The target was a ComGF family competence protein from Psychrobacillus, or possibly one domain of it: MVLIMWSLYTTEKKVTDPQEVEWGLFIQYVEAYLNNVDSIMVQKSQPGIRFIKEGEEFDVEYASNVIRKQKNRLGNEPLLLNVQALKVSMEGQNITFFVTFFNGQQKEHTMYVTYSK

The starting binder was a nanobody of 121 residues: QVQLVESGGGLVQAGGSLRLSCAASGYTSSIFAMGWFRQAPGKEREGVAAMREAFGLTLYADSVKGRFTISRDKGKNTVYLQMDSLKPEDTATYYCAALASDPSGYWGYQWGQGTQVTVSS

Structure prediction before any mutation:
């Protein structure tokens, strides 16, 4: 799934910039967590998402100059570096991340969320 | 700053195998990710494989999936690219790249000098 997403994201254009690779790794990581979630929301107090998966709470959110993950509101696991800004929107089961990096580049990706029964 | 040294390139017949190594040396506070890019004469540089240090998460270009494997030596800042079932179109200069911090906490990409891989038919 994630390898296909990296391919689709870069299929018609070879990846020539290491930031594209970093982006692909980030997307692969987040998408792996968005299958069979119990619940998910876009955060209100800061840019990010909060989701429950297998009874545990996860945050994927902007913090300082990175996008980070927390588990049960603990930890500071960086997922994407050199981030100037994150915007997140959700429409139905689609979550879109808009990211601006300090070099001015912007990346956008829409992920499909599936829920547990 | 981190310095990256590639090794393991060479001439190999189609269908053969090579293993590239990339050793990171010099001062660094951490390495976030490492990977391989390649560039053939007259072509754009392209990403080949990458891995995230923290999770063993890997990513491959479609053209090398199932043939190339990226790995690391946990005790060293060394990443490897095992290249199997090599094809003439894999001929290129292969570059190691790392996303690493310096002592001031700034994150940046570092590049090796490259190692040549030539696959003859």

The site centred on a helical stretch of the target, from Pro18 to Tyr29, and a neighbouring strand and loop, from Glu77 to Asn82. Numbering runs sequentially along each chain, without an antibody scheme. Every structure here was computed, and every binding outcome was inferred from those structures rather than measured.

At the start, the binder's CDR1 loop met the target's strand, CDR2 reached both strand and helix, and CDR3 touched the beginning of the helix and the far end of the strand. Framework residues contributed too, notably along target Lys14 to Val21. Each candidate was compared with the reference, the best design up to that point, which was initially the starting binder.

## Candidate 1: positions 32, 52 and 107

With Phe32 to Leu, Arg52 to Tyr and Trp107 to Met, one would expect the binder to hold the target far more weakly than the reference did. Phe32 had rested on target Pro78, Leu79 and Leu81, Arg52 had hydrogen-bonded to the Pro78 backbone, and Trp107 had touched Leu81 and Asn82. The candidate could not be placed reliably. Disturbing so much of the grip on the strand may have been responsible, but no edit could be singled out.

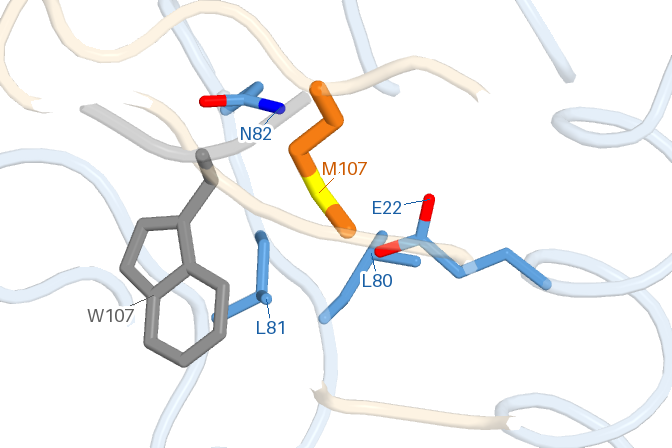
Trp107 to Met near target Glu22, Leu81 and Asn82, laid onto the reference pose, with the old side chain gray, the new one orange and target residues blue. Dashes in these pictures mark polar contacts in a single prediction; the description keeps to bonds found in a majority of the models.

## Candidate 2: positions 59 and 109

When Leu59 to Glu and Tyr109 to Phe were introduced, the predicted complex was weaker. Leu59 had lain against target Trp6, Gly24 and Leu25, a greasy setting for a carboxylate. Tyr109 had hydrogen-bonded to target Glu22 and the Gln19 backbone, using a hydroxyl that phenylalanine lacks. Either edit could have hurt, and no dependable pose emerged to tell them apart.

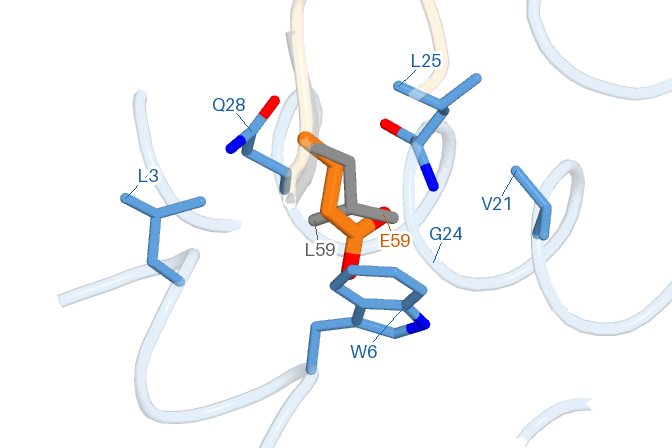
Leu59 to Glu near target Trp6, Gly24 and Leu25, laid onto the reference pose.

## Candidate 3: positions 32 and 52

After Phe32 to Tyr and Arg52 to Asn, the binder showed a predicted loss in affinity. Its placement was uncertain, so the explanation was only an inference. Tyrosine brought a hydroxyl toward the target's nonpolar Pro78, Leu79 and Leu81, while asparagine may have been too short to reach the Pro78 backbone as arginine had.

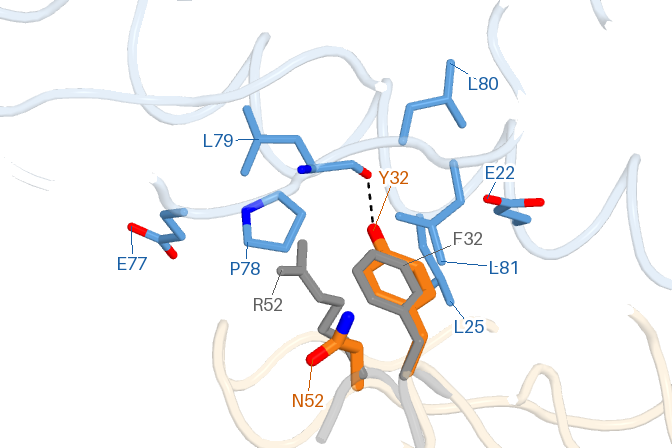
Phe32 to Tyr and Arg52 to Asn near target Pro78, Leu79 and Leu81.

## Candidate 4: position 57

In the predictions, Leu57 to Thr appeared to compromise binding. This CDR2 leucine had leaned on target Gln28 and Tyr29, and the variant found no convincing position. The more polar threonine perhaps covered that part of the helix less well.

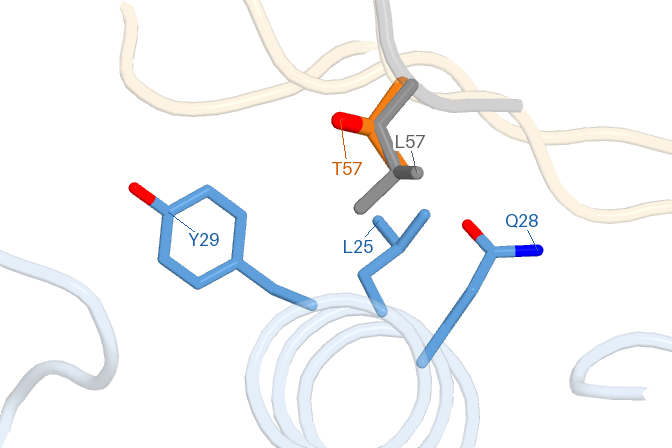
Leu57 to Thr near target Leu25, Gln28 and Tyr29, laid onto the reference pose.

## Candidate 5: position 109

Against the reference, Tyr109 to Ile likely lost on binding. The CDR3 tyrosine had combined packing on target Pro18 and Gln19 with hydrogen bonds to Gln19 and Glu22. Isoleucine offered neither a flat ring nor a hydroxyl. The new pose was unreliable, but this lone edit suggested that a merely hydrophobic side chain was not enough here.

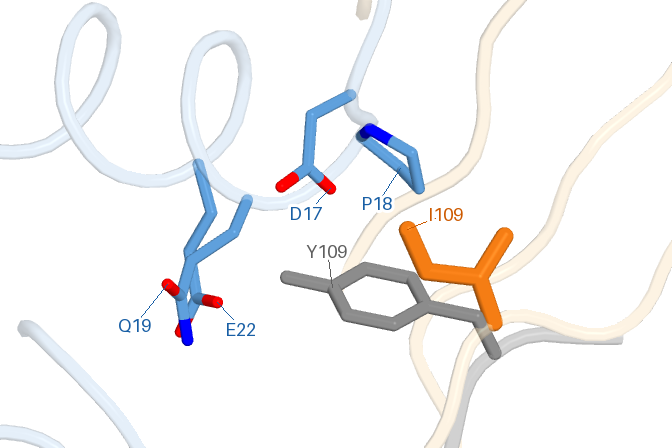
Tyr109 to Ile near target Pro18, Gln19 and Glu22, laid onto the reference pose.

## Candidate 6: position 57

One edit was made, Leu57 to Tyr, and the predicted outcome was a decline in binding. Nothing trustworthy could be said about its new contacts. The space beside target Gln28 and Tyr29 may have suited a compact nonpolar side chain better than either a large ring or a polar threonine.

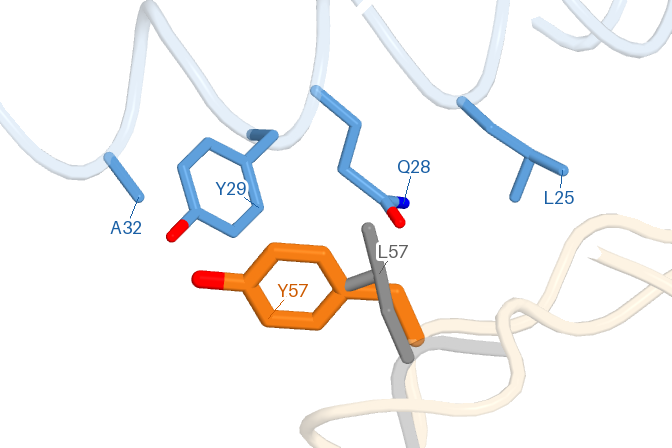
Leu57 to Tyr near target Leu25, Gln28, Tyr29 and Ala32.

## Candidate 7: position 106

One would expect the Tyr106 to Ser variant to bind more tightly, and it became the reference. Neither side chain made lasting contact with the target, so the contacts did not explain the gain. An indirect effect on the shape of CDR3 was possible.

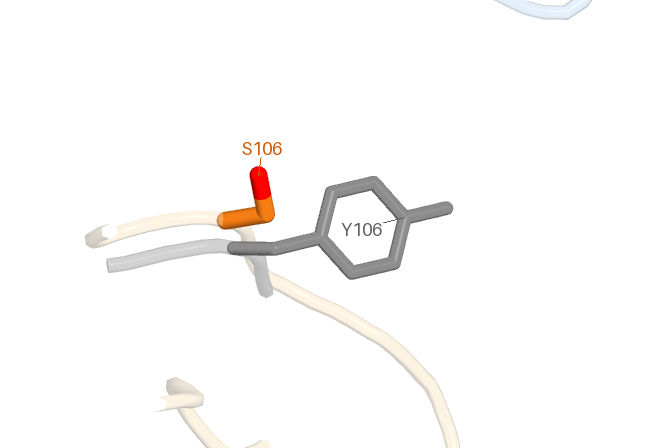
Tyr106 to Ser, with no target residue close enough to draw.

## Candidate 8: positions 32, 55 and 57

When Phe32 to Tyr, Phe55 to Ile and Leu57 to Ala were introduced, the modelled complex was much weaker. Phe32 had covered the target's strand, Phe55 had spanned target Tyr29 and Glu77, and Leu57 had met Leu25, Gln28 and Tyr29. No credible pose remained. Adding polarity at one nonpolar contact while shrinking the others plausibly cost packing, though the shares were unknown.

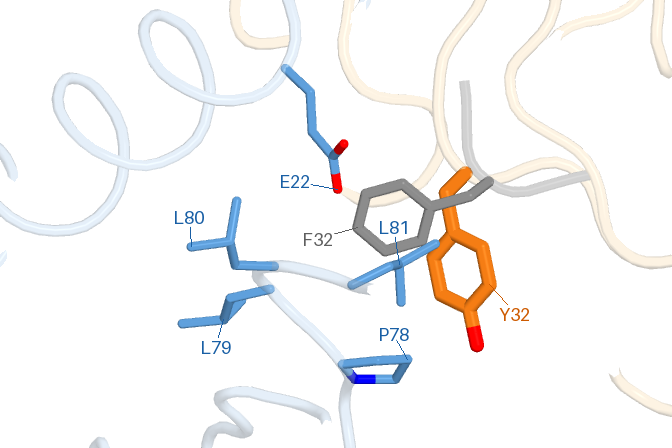
Phe32 to Tyr near target Glu22, Pro78, Leu79 and Leu81.

## Candidate 9: position 33

After Ala33 to Phe, the binder showed a predicted gain in affinity, and the edit was carried forward. The CDR1 alanine had only grazed target Leu25, whereas the phenyl ring lay against Pro18, Val21, Glu22 and Leu25. These residues line one face of the helix over successive turns, so the ring probably buried surface that a methyl group had left uncovered.

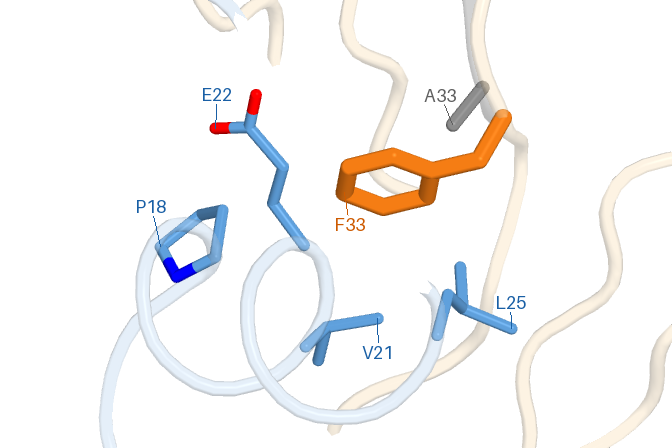
Ala33 to Phe beside target Pro18, Val21, Glu22 and Leu25.

## Candidate 10: positions 59 and 109

In the predictions, Leu59 to Phe with Tyr109 to Phe appeared to compromise binding severely. Leu59 had sat against target Ile4, Trp6, Gly24 and Leu25, and Tyr109 had been hydrogen-bonded to Glu22. The candidate had no well-defined placement. Every replacement of Tyr109 so far had removed its hydroxyl and fared worse, making that a suspect, but the effect of Phe59 was not separated.

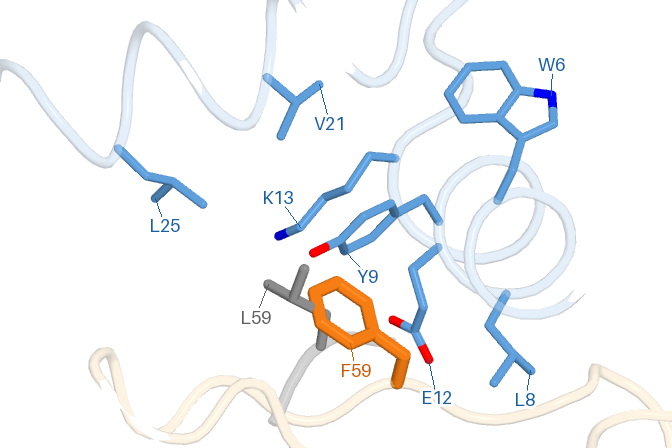
Leu59 to Phe near target Trp6, Tyr9, Val21 and Leu25.

## Candidate 11: position 100

Against the reference, Ala100 to Pro likely lost on binding. The alanine had no persistent target contact, and proline merely brushed target Leu81. Elsewhere, binder Phe32 gained target Leu80, and Arg52 gained Leu25 and a hydrogen bond to the Leu79 backbone. Meanwhile binder Phe55 lost target Glu77, Thr58 lost its backbone bond to Gln28, and Leu99 lost Glu22. Proline restricts the backbone, and here the resulting trade seemed unfavorable.

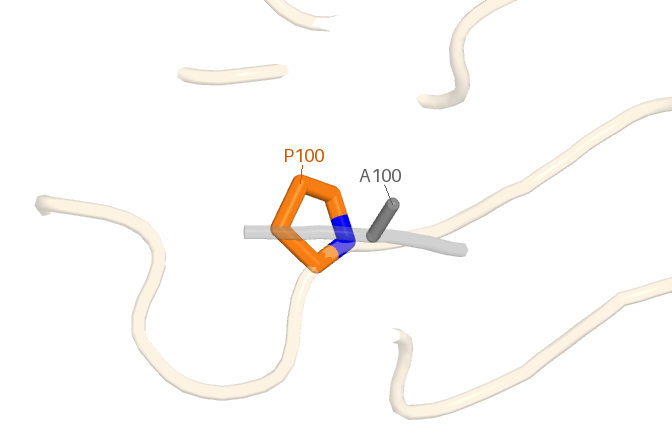
Ala100 to Pro, with no target residue close enough to draw.

## Candidate 12: positions 54 and 55

The edits were Ala54 to Ile and Phe55 to Arg, and the predicted outcome was an improvement, so both entered the reference. Ile54 reached target Glu77, where alanine had made no regular contact. Arg55 gave up phenylalanine's contacts with target Glu77 and Leu79, kept Tyr29, and both packed against and hydrogen-bonded to target Tyr33. The added contacts may have outweighed its nearness to the similarly charged target Lys69, but neither edit was tested alone.

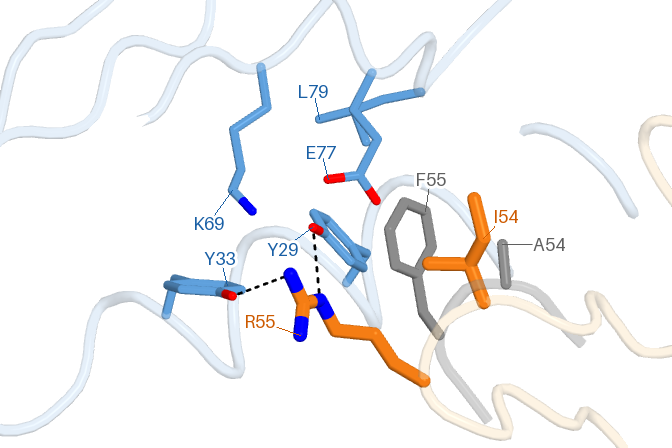
Ala54 to Ile and Phe55 to Arg near target Tyr29, Tyr33, Lys69 and Glu77.

## Candidate 13: positions 32, 33 and 58

With Phe32 to Ile, Phe33 to Trp and Thr58 to Tyr, one would expect far weaker binding. The binder shifted on the target. Trp33 kept the same helix partners, and Tyr58 kept the backbone hydrogen bond to target Gln28. Ile32, however, retained only target Pro78, losing Glu22, Leu79 and Leu81. That was the most visible damage, though the bulkier residues at 33 and 58 could have contributed.

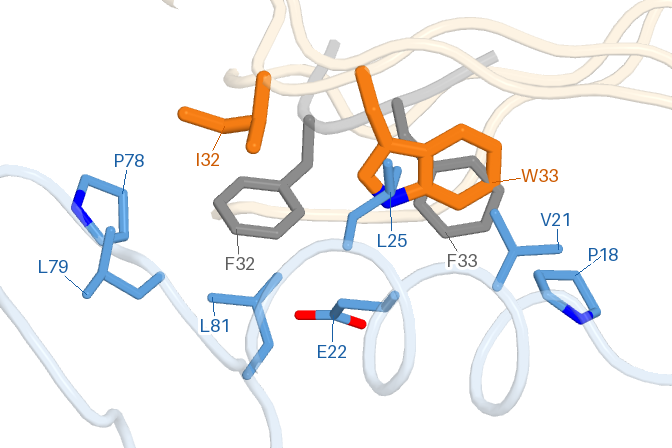
Phe32 to Ile and Phe33 to Trp near target Val21, Glu22, Leu25, Pro78 and Leu81.

## Candidate 14: positions 52 and 55

When Arg52 to Ile and Arg55 to Tyr were introduced, the predicted complex was much weaker, and the binder sat in a different pose. Ile52 met target Val2 and Leu3, and arginine's bond to the Pro78 backbone was gone. Tyr55 left target Tyr33, packed against Leu25, Phe26 and Tyr29, and hydrogen-bonded to the Leu79 backbone. These new contacts evidently did not make up for the old arrangement.

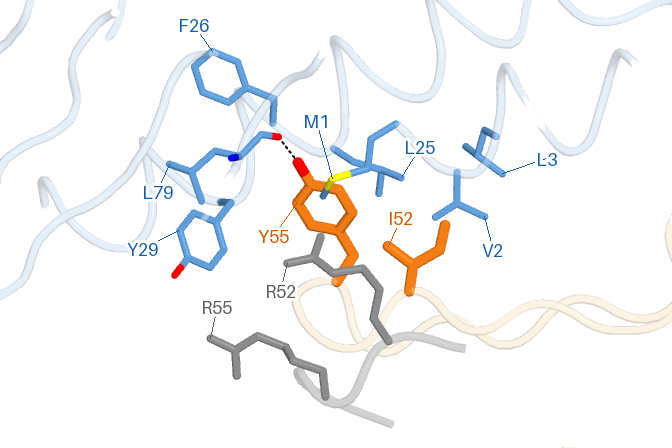
Arg52 to Ile and Arg55 to Tyr near target Val2, Leu3, Leu25, Tyr29 and Leu79, with the old binder laid onto the new pose.

## Candidate 15: positions 57, 59 and 100

After Leu57 to Pro, Leu59 to Phe and Ala100 to Pro, the binder showed a predicted gain in affinity, and all three were kept. The pose shifted. Pro57 held target Gln28 and Tyr29 and added Leu25, while Phe59 kept Leu25 and exchanged Gly24 for Val15 and Val21. Pro100 only skimmed target Leu81. Binder Arg52 moved its hydrogen bond from the target's Pro78 backbone to Leu79's, Ile54 gained Leu79, and Arg55 lost its Tyr29 contact and its bond to target Tyr33.

Better nonpolar coverage of the helix was a plausible cause. Pro100 alone, and Phe59 paired with Phe109, had both fared worse earlier, so their value apparently depended on the residues around them.

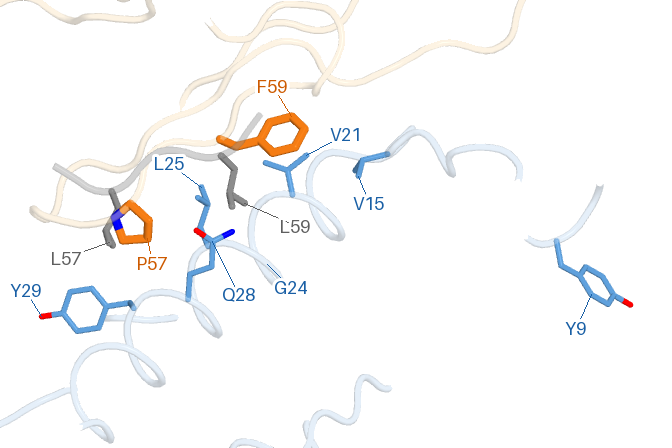
Leu57 to Pro and Leu59 to Phe near target Val15, Val21, Leu25, Gln28 and Tyr29.

## Candidate 16: positions 33, 52 and 57

In the predictions, Phe33 to Ala, Arg52 to Val and Pro57 to Leu appeared to compromise binding greatly, leaving no reliable pose. Phe33 had covered target Pro18, Val21 and Glu22, Arg52 had touched Leu25 and bonded to the Leu79 backbone, and Pro57 had met Leu25, Gln28 and Tyr29. Losing the ring probably mattered, given candidate 9, and valine's side chain could not replace arginine's hydrogen bond.

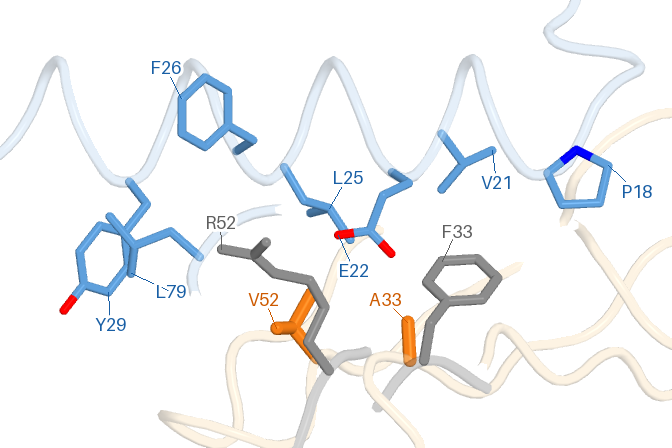
Phe33 to Ala and Arg52 to Val near target Val21, Glu22, Leu25 and Leu79, laid onto the reference pose.

## Candidate 17: positions 34 and 108

Against the reference, Met34 to Trp with Gly108 to Ser likely won on binding, and the pair was carried forward. Neither position touched the target consistently, before or after. Binder Arg52 did gain contact with target Glu22, so the edits may have adjusted the loops from behind, but the contacts did not show how.

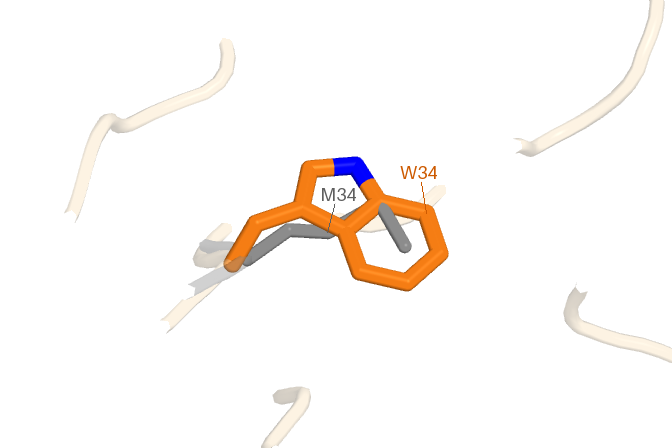
Met34 to Trp, with no target residue close enough to draw.

## Candidate 18: position 105

One edit was made, Gly105 to Tyr, and the predicted outcome was essentially no change, so the reference stood. Glycine had lightly touched target Asn82 and Phe102, while tyrosine made no lasting contact. The added ring apparently found nothing to bury.

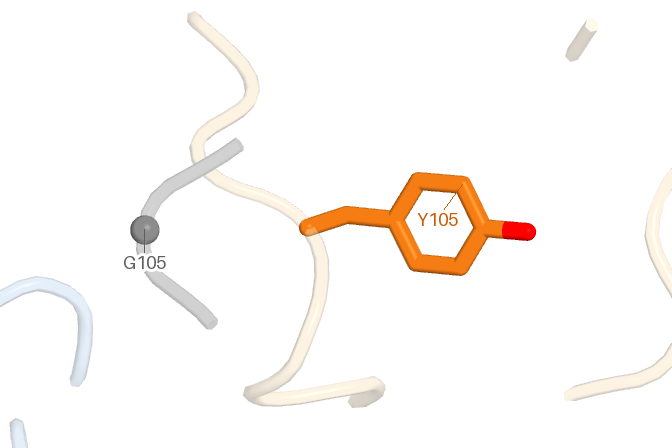
Gly105 to Tyr, with the old binder laid onto the new pose and no target residue close enough to draw.

## The best design and what the target favored

Candidate 17 was the best design overall, with a confidently modelled interface and far better predicted binding than the start: QVQLVESGGGLVQAGGSLRLSCAASGYTSSIFFWGWFRQAPGKEREGVAAMREIRGPTFYADSVKGRFTISRDKGKNTVYLQMDSLKPEDTATYYCAALPSDPSGSWSYQWGQGTQVTVSS

It carried Phe33, Trp34, Ile54, Arg55, Pro57, Phe59, Pro100, Ser106 and Ser108 in place of the original residues.

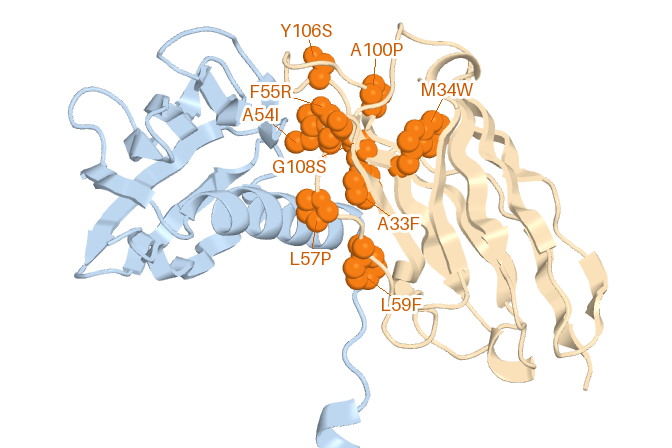
The final complex, with the target pale blue, the binder pale orange and side chains that differ from the start shown as orange spheres.

The predictions favored nonpolar coverage of the target's helix: an aromatic ring at binder position 33 over Pro18, Val21 and Glu22, and, in combination, Phe59 over Val21 and Leu25 with a compact Pro57 beside Leu25, Gln28 and Tyr29. On the target's strand, they favored Phe32 against Pro78, Leu79 and Leu81, with Ile54 spanning Glu77, Leu79 and the helix's Tyr29. Binder Phe37 and Trp111 packed around target Pro18, and the backbones of binder Gly47, Pro103 and Trp107 hydrogen-bonded to target Val15, Asn65 and Asn82, respectively.

Among polar side chains, the predictions favored a long, positive Arg52, which ended in a salt bridge with target Glu22 and a hydrogen bond to the Leu79 backbone, and Tyr109, whose ring covered Pro18 and Gln19 while its hydroxyl met Glu22. Every candidate that replaced Phe32, Arg52 or Tyr109 fared worse, although only Tyr109 was edited alone. The predictions therefore favored leaving those three in place, avoiding threonine or tyrosine at 57 and, less certainly, a negative charge at 59, and judging prolines and edits away from the interface in the context of the whole design.